# Nanobody variants against a DUF4178 protein

The target is a DUF4178 domain-containing protein from Flavobacteriaceae, possibly a single domain of it. The site lies mostly on strands, where arginines sit among acidic side chains beside an aromatic, hydrophobic patch.

Target sequence: MNQKDVISILGKPDRKYLEEDTDDNELVLEWKSLMLRLTFYRDENNRFGYLRTRNKNFSFESKAIINQPIEIVKKEVFKNAEYWEIDEYNFMRVYFNEENWIALNCEYDLVLEIEMGVPFRNDSDYNWPK

Starting nanobody (VHH): EVQLVESGGGLVQPGGSLTLSCAASGFTGHEHWDAWYRQAPGKKRELVAGIDDDGYAWYDDSVKGRFTISRDNAKNSVYLQMNSLRAEDTAVYYCARKPGHISGRNSDVWGQGTLVTVSS

Co-folded model of the target and the binder:
Amino acid sequence: MNQKDVISILGKPDRKYLEEDTDDNELVLEWKSLMLRLTFYRDENNRFGYLRTRNKNFSFESKAIINQPIEIVKKEVFKNAEYWEIDEYNFMRVYFNEENWIALNCEYDLVLEIEMGVPFRNDSDYNWPK
Amino acid sequence: EVQLVESGGGLVQPGGSLTLSCAASGFTGHEHWDAWYRQAPGKKRELVAGIDDDGYAWYDDSVKGRFTISRDNAKNSVYLQMNSLRAEDTAVYYCARKPGHISGRNSDVWGQGTLVTVSS
């Protein structure tokens, strides 16, 4: 999935910028009203890399993530993700499942932001809205 | 060279207010996570407040309602407004910037710290 495909689904982004000084040479598209950012990897032919959102109205498999307790999200939304690395910053915790490329950024025990990689092309690929 | 410079620390009475400032220079990216940490004598450094490049802020429960983190993108500066100060807020306060987002792997850049003393 490329930028043109995403723009046909979500409309024009409000902001577009390059993070050339990062390890991944990332192109970021941002929709502020959706609290959504999409990252594309320029070094890999501008392929879609991952999404980031704080939008409480977004769901995965019809289940809410944002403002939900971390243990509920792990058990009920990502039940096939068994191992989570935890990085702690006092009241902030980042739960990361490397196998599925899912990051849950928490304030205490509540999920405030999700980062989710694009599923690979196979039977378990993630299907984007529209 | 990337650099963070704190200012605004000092001596203040309990119940008083103080504003800390952090001026950033030399950074070229668009995304960063900025934070204020503090370290009291004999204790580990702890996160007090953080703010993303889009302005979304987080706070430790011990400072919620009393402290406000903010940014001024035109001045490339981050602030910590501290109200209703208590003796337990006494610490060296450090500004830090993590290029990219909080879940990323980039190293933090640190300021040298500014001392806040809350005492009668």
């Amino acid at each position: 999935m490329n930028q043109k495909d995403v723009i046909s689904i979500l409309g024009k982004p409000d902001r577009k910028y390059l993070e050339e000084d990062t390890d991944d040479n990332e192109l970021v598209l941002e929709w502020k009203s959706l609290m959504l950012r999409l990252t594309f990897y320029r070094d890999e032919n501008n392929r879609f890399g991952y999404l980031r959102t704080r939008n409480k109205n977004f769901s995965f498999e019809s289940k809410a993530i944002i403002n939900q307790p971390i243990e509920i999200v792990k058990k009920e939304v990502f039940k096939n993700a068994e191992y989570w690395e935890i990085d702690e910053y006092n009241f902030m915790r980042v739960y990361f499942n490397e196998e599925n490329w899912i990051a849950l950024n928490c304030e205490y025990d509540l999920v405030l932001e999700i980062e989710m990689g694009v599923p690979f092309r196979n039977d378990s690929d993630y299907n984007w809205p529209k | 060279e990337v650099q963070l410079v704190e200012s605004g620390g000092g001596l203040v009475q309990p119940g008083g207010s103080l504003t800390l400032s952090c001026a950033a220079s030399g950074f070229t990216g668009h995304e960063h996570w900025d934070a204020w940490y503090r370290q009291a004598p004999g204790k580990k450094r702890e996160l007090v407040a953080g703010i993303d490049d889009d302005g979304y802020a987080w706070y430790d429960d011990s400072v919620k309602g009393r402290f406000t983190i903010s940014r001024d993108n035109a001045k490339n500066s981050v602030y910590l407004q501290m109200n209703s100060l208590r003796a337990e807020d006494t610490a060296v306060y450090y500004c830090a910037r993590k290029p990219g987002h909080i879940s990323g792997r980039n190293s933090d850049v640190w300021g040298q710290g500014t001392l806040v003393t809350v005492s009668s």

A structure prediction model generates every structure and binding outcome reported here; none is measured. Numbering is sequential along each chain and follows no antibody scheme.

Initially, the binder's CDR1 lies along target Tyr17 to Glu19, its CDR2 aspartates face target Arg37 and Arg54, and its CDR3 reaches target Tyr89 and Glu115. Each trial edits the working design, the best binder so far, and is compared with it.

## Trial 1: CDR1 and CDR3

The variant p.His30Ala/p.Ile102Leu ranks lower. In the working design, binder His30 rests against target Tyr17 and hydrogen-bonds to the Leu18 backbone, while binder Ile102 meets target Tyr89 and Asn105. Alanine removes the ring and leucine moves a branch point, so either could loosen the fit. The variant has no reliable pose to check.

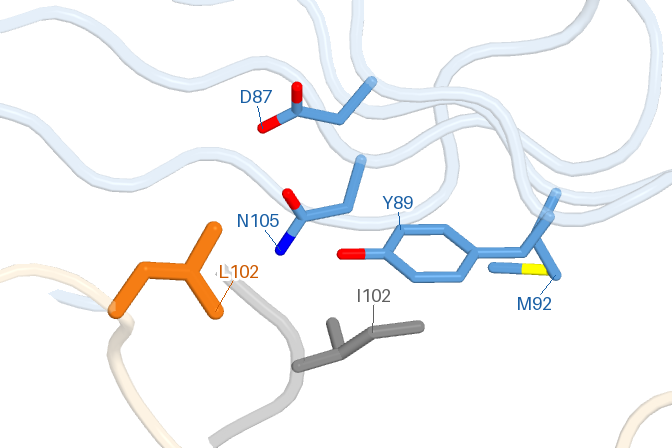
Binder p.Ile102Leu, laid onto the earlier pose, has its old side chain in gray and new one in orange, with target Tyr89, Met92 and Asn105 in blue. Throughout, dashed lines are the polar contacts of just the one model drawn; the discussion ignores those that don't recur across predictions.

## Trial 2: CDR1 and CDR3

The calculation strongly disfavors p.Glu31Tyr/p.Ile102Val. Binder Glu31 forms salt bridges with target Arg37 and Arg52, which neutral tyrosine cannot replace, and valine shortens the hydrophobic side chain at 102. Both losses may matter, but the new contacts are uncertain.

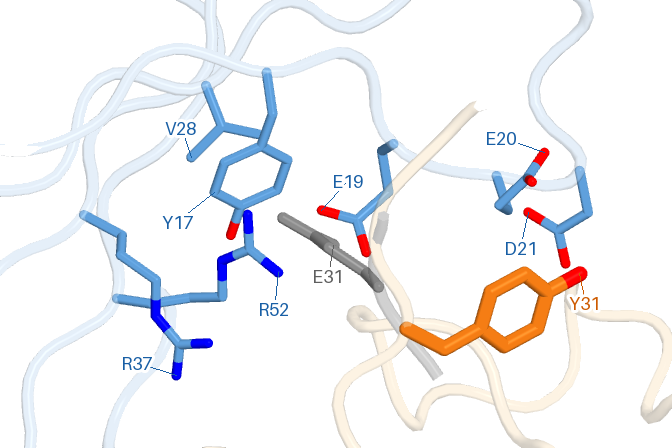
Binder p.Glu31Tyr is shown with target Tyr17, Glu19, Arg37 and Arg52.

## Trial 3: CDR1 and CDR2

With p.Glu31Gly/p.Tyr56Arg, the nanobody is expected to be a much weaker binder. Glycine deletes the bridging carboxylate. Binder Tyr56 lies against target Arg54 and Leu112, where an arginine could meet charge repulsion. No dependable pose emerges.

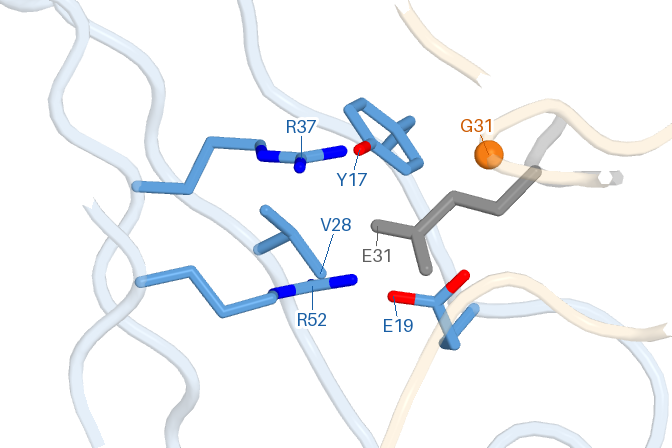
Binder p.Glu31Gly appears with target Tyr17, Arg37 and Arg52.

## Trial 4: CDR1 and CDR2

The pair p.Gly29Asn/p.Tyr56Glu ranks far lower. Binder Gly29 only grazes target Glu19. Glutamate at 56 might complement target Arg54 but gives up the ring's broad surface, a possible cost that the uncertain pose cannot confirm.

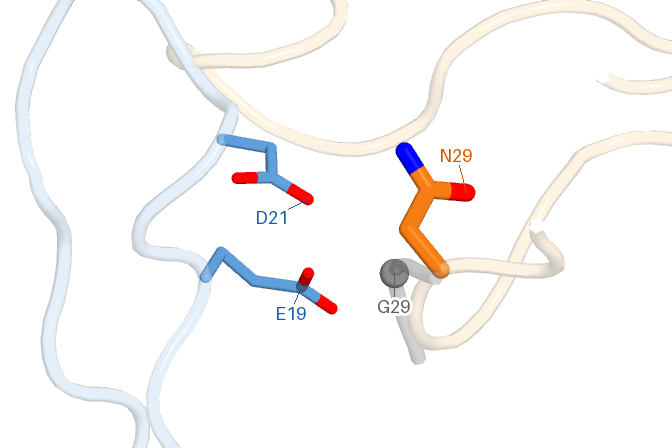
Binder p.Gly29Asn is laid onto the earlier pose near target Glu19 and Asp21.

## Trial 5: CDR2

The edits p.Tyr56Ile/p.Tyr59Pro are heavily disfavored by the calculation. Isoleucine is hydrophobic but offers target Arg54 no flat face. Binder Tyr59 has little target contact, though proline could distort its backbone. The model cannot place this variant with confidence.

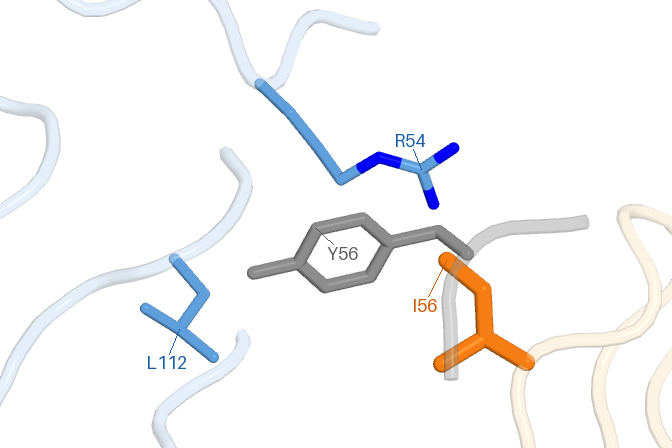
Binder p.Tyr56Ile is drawn beside target Arg54 and Leu112.

## Trial 6: CDR1

A far lower rank follows p.His30Ser/p.Glu31Asn. Both side chains stay polar, but serine lacks the ring that meets target Tyr17, and asparagine has no charge for target Arg37 and Arg52. Lost salt bridges are a plausible cause, although the pose is unresolved.

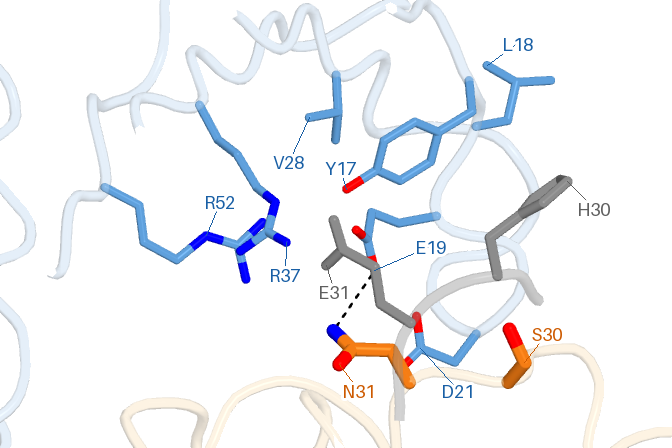
Binder p.His30Ser/p.Glu31Asn is shown with target Tyr17, Leu18, Glu19, Arg37 and Arg52.

## Trial 7: CDR1 and CDR3

The variant p.Gly29Ser/p.His30Ser/p.Ile102Leu ranks much lower. It shares Leu102 with trial 1, hinting that isoleucine's shape suits the surface at target Tyr89 and Asn105. With two CDR1 edits alongside and no trustworthy pose, the cause stays open.

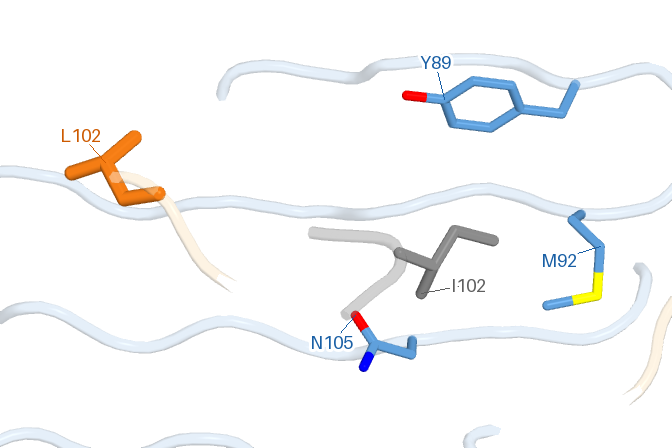
Binder p.Ile102Leu is overlaid on the earlier pose with target Tyr89, Met92 and Asn105.

## Trial 8: CDR2 and CDR3

Much weaker binding is expected from p.Tyr56Asp/p.Lys98Asp. Aspartate removes the ring lying against target Arg54 and Leu112, while binder position 98, which only brushes target Tyr89, reverses its charge. Lost packing may contribute, but placement is again uncertain. The starting nanobody remains the working design.

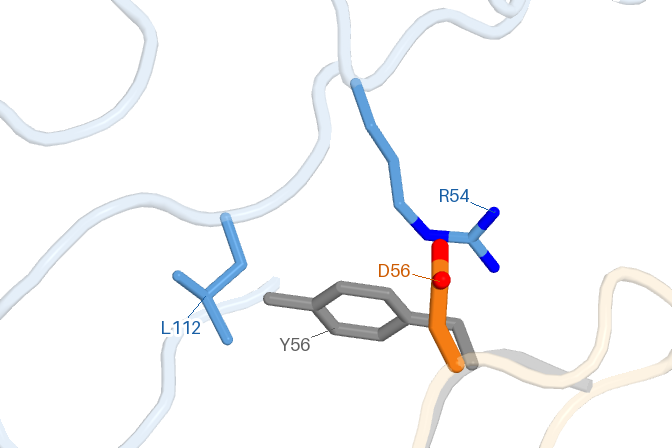
Binder p.Tyr56Asp is laid onto the earlier pose beside target Arg54 and Leu112.

## Trial 9: CDR1 and CDR2

The pair p.Gly29Thr/p.Trp58Arg ranks higher and is carried forward. Binder Trp58 covers target Phe91, Met92 and Leu112; arginine keeps the Met92 contact and adds a salt bridge to target Glu113. Binder His101 also gains contacts with target Arg52 and Glu113. Binder Thr29, like glycine, only skims target Glu19, so the new charge pair is the likelier explanation, though neither edit is tested alone.

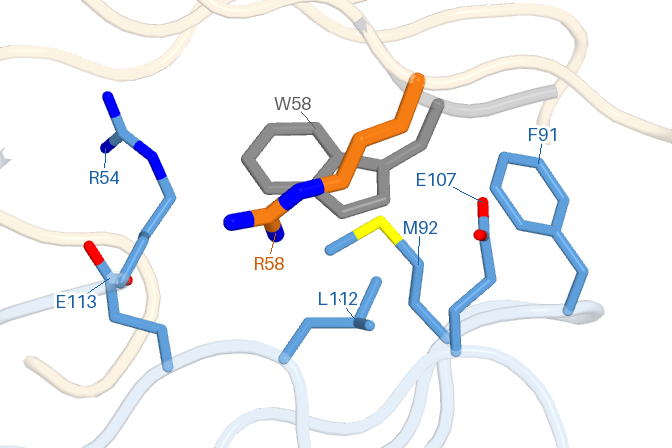
Binder p.Trp58Arg appears among target Phe91, Met92, Leu112 and Glu113.

## Trial 10: CDR1 and CDR2

The calculation disfavors p.Glu31Phe/p.Tyr56Val by a wide margin. Binder Phe31 loses both salt bridges and the hydrogen bond to target Tyr17, keeping only slight contact with target Arg37. Binder Val56 leaves target Arg54 and finds no lasting partner. The pose shifts, suggesting that the original residues help position the nanobody.

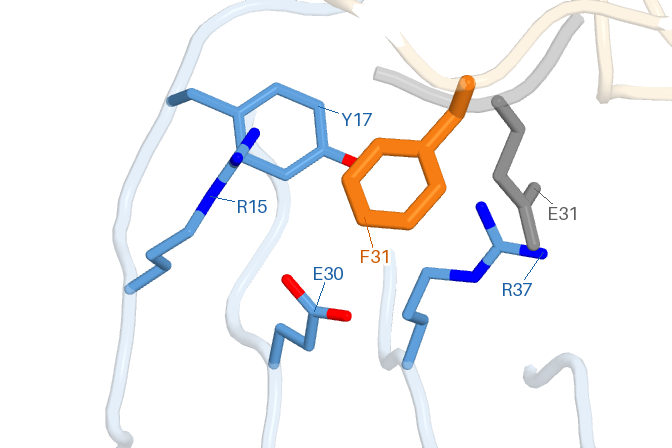
Binder p.Glu31Phe is shown near target Arg15, Tyr17 and Arg37, with the old binder laid onto the new pose.

## Trial 11: CDR1 and CDR3

With p.His30Ser/p.His101Thr the rank is essentially unchanged, and the working design stays. Binder Ser30 keeps contact with target Tyr17 and a backbone hydrogen bond to Glu19, but loses the bond to Leu18. Binder Thr101 still meets target Arg52 and bonds to Glu115, while dropping hydrogen bonds to Arg52 and Glu113. Binder Lys64 gains a salt bridge to target Glu107. Smaller polar residues apparently suffice in this background.

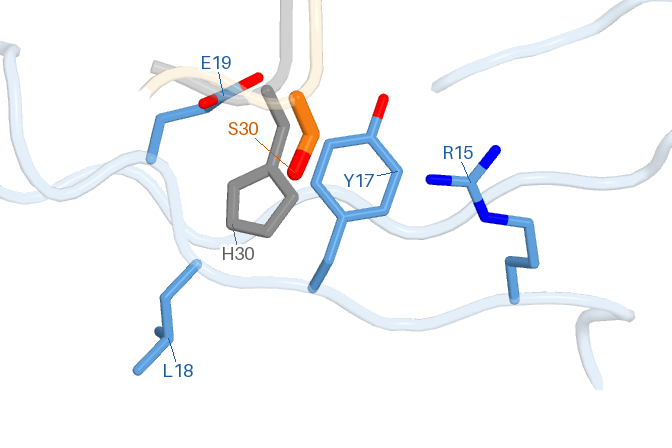
Binder p.His30Ser is drawn with target Tyr17, Leu18 and Glu19.

## Trial 12: CDR1 and CDR2

The set p.Thr29Gly/p.Asp52Glu/p.Tyr59Leu is favored by the calculation and joins Arg58 in the working design. Binder Asp52 pairs with target Arg54; glutamate, one carbon longer, reaches target Arg52 as well, though it remains near the like-charged Glu113. The restored binder Gly29 makes a backbone hydrogen bond to target Asp21, and position 59 stays peripheral. Either new interaction could contribute.

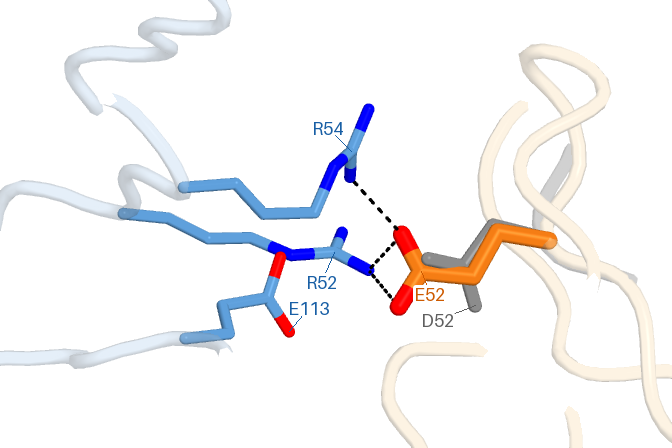
Binder p.Asp52Glu is shown with target Arg52, Arg54 and Glu113.

## Trial 13: CDR2 and CDR3

The variant p.Arg58Asn/p.Asn106Arg is expected to be a stronger binder, and both edits are kept. Binder Asn58 trades the salt bridge with target Glu113 for a hydrogen bond to Glu107, and lies against target Phe91 and Met92. At binder position 106, marginal contact with target Thr22 becomes a salt bridge to target Asp21. Binder Trp33 and Lys98 also engage target Tyr89. Together these gains may outweigh the lost bridge.

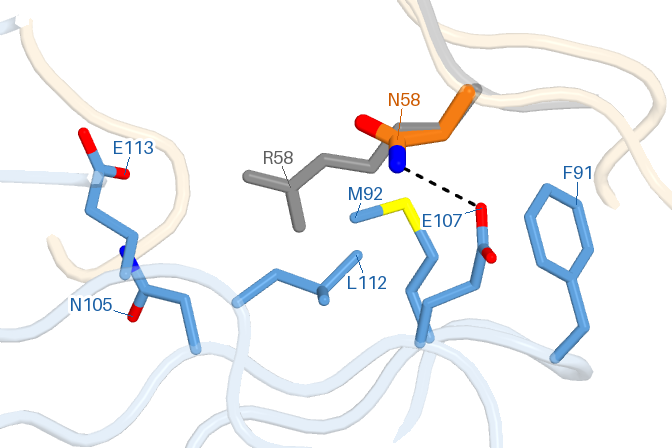
Binder p.Arg58Asn appears with target Phe91, Met92, Glu107 and Glu113.

## Trial 14: CDR1 and CDR2

The edits p.Thr28Val/p.Asp53Tyr rank far lower. Binder Asp53 bridges target Arg15 and Arg37, whereas tyrosine merely grazes Arg15. Position 28 makes little contact either way, but binder His30 loses its hydrogen bonds to target Leu18 and Glu19. The missing charge is a likely cost, perhaps compounded by a disturbed CDR1.

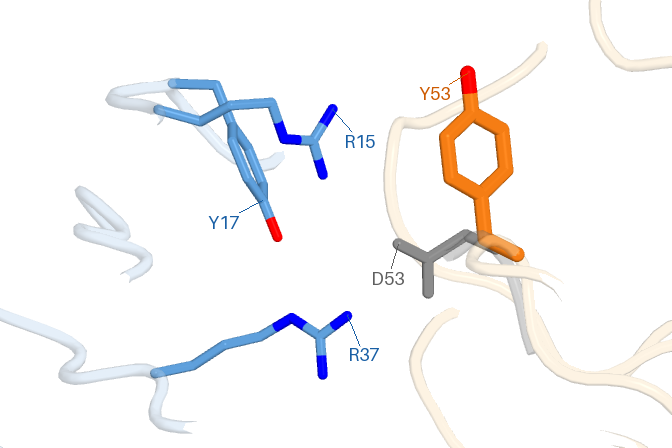
Binder p.Asp53Tyr is drawn beside target Arg15, Tyr17 and Arg37.

## Trial 15: CDR1 and CDR3

The calculation strongly disfavors p.Trp33Tyr/p.His101Trp. Binder Tyr33 loses tryptophan's contact with target Tyr89. Binder Trp101 sits against target Asp87 and Val94, giving up histidine's hydrogen bonds to target Arg52 and Glu115. The larger ring may not fit that polar site, though the two edits cannot be separated.

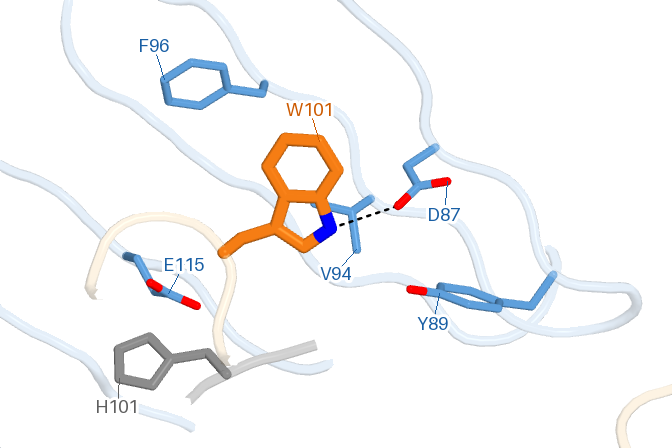
Binder p.His101Trp is shown near target Asp87, Val94 and Glu115, with the old binder laid onto the new pose.

## The top-ranked design

The design from trial 13 is best overall, ranking far higher than the start with a confidently predicted interface. Its net edits are p.Asp52Glu/p.Trp58Asn/p.Tyr59Leu/p.Asn106Arg.

Final sequence: EVQLVESGGGLVQPGGSLTLSCAASGFTGHEHWDAWYRQAPGKKRELVAGIEDDGYANLDDSVKGRFTISRDNAKNSVYLQMNSLRAEDTAVYYCARKPGHISGRRSDVWGQGTLVTVSS

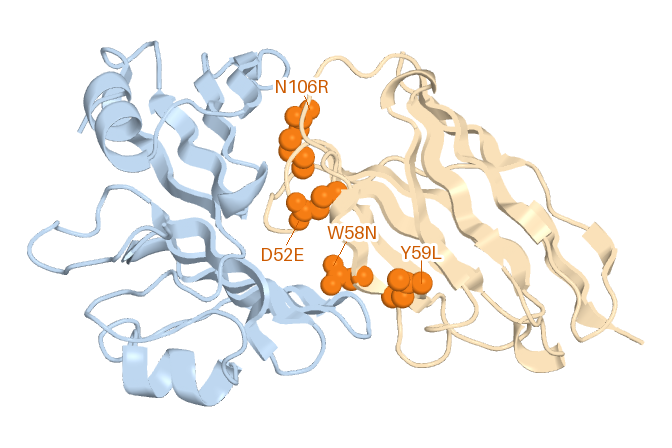
The whole complex shows the target in pale blue and the binder in pale orange, with side chains that differ from the start as orange spheres.

## What the target wants from a binder

Every trial combines edits, so preferences at single positions are inferences. The predictions favor acidic binder residues facing the target's arginines: Glu31 for Arg37 and Arg52, Glu52 for Arg52 and Arg54, Asp53 for Arg15 and Arg37, and the unvaried Asp54 for Arg37 and Arg54. Basic binder residues serve the target's acids: Lys64 for Glu107, Arg105 for Glu85 and Asp87, and Arg106 for Asp21.

The favored design covers the patch from target Tyr89 to Met92 with binder Trp33, Ile102 and framework Leu47, and keeps binder Tyr56 against target Arg54. Binder position 58 appears to suit a polar side chain that also reaches a target glutamate, and position 101 a compact hydrogen-bond partner for target Glu115.

The predictions disfavor variants that neutralize binder Glu31 or Asp53, remove the ring at 56, reshape Ile102, or combine a smaller ring at 33 with a bulkier one at 101.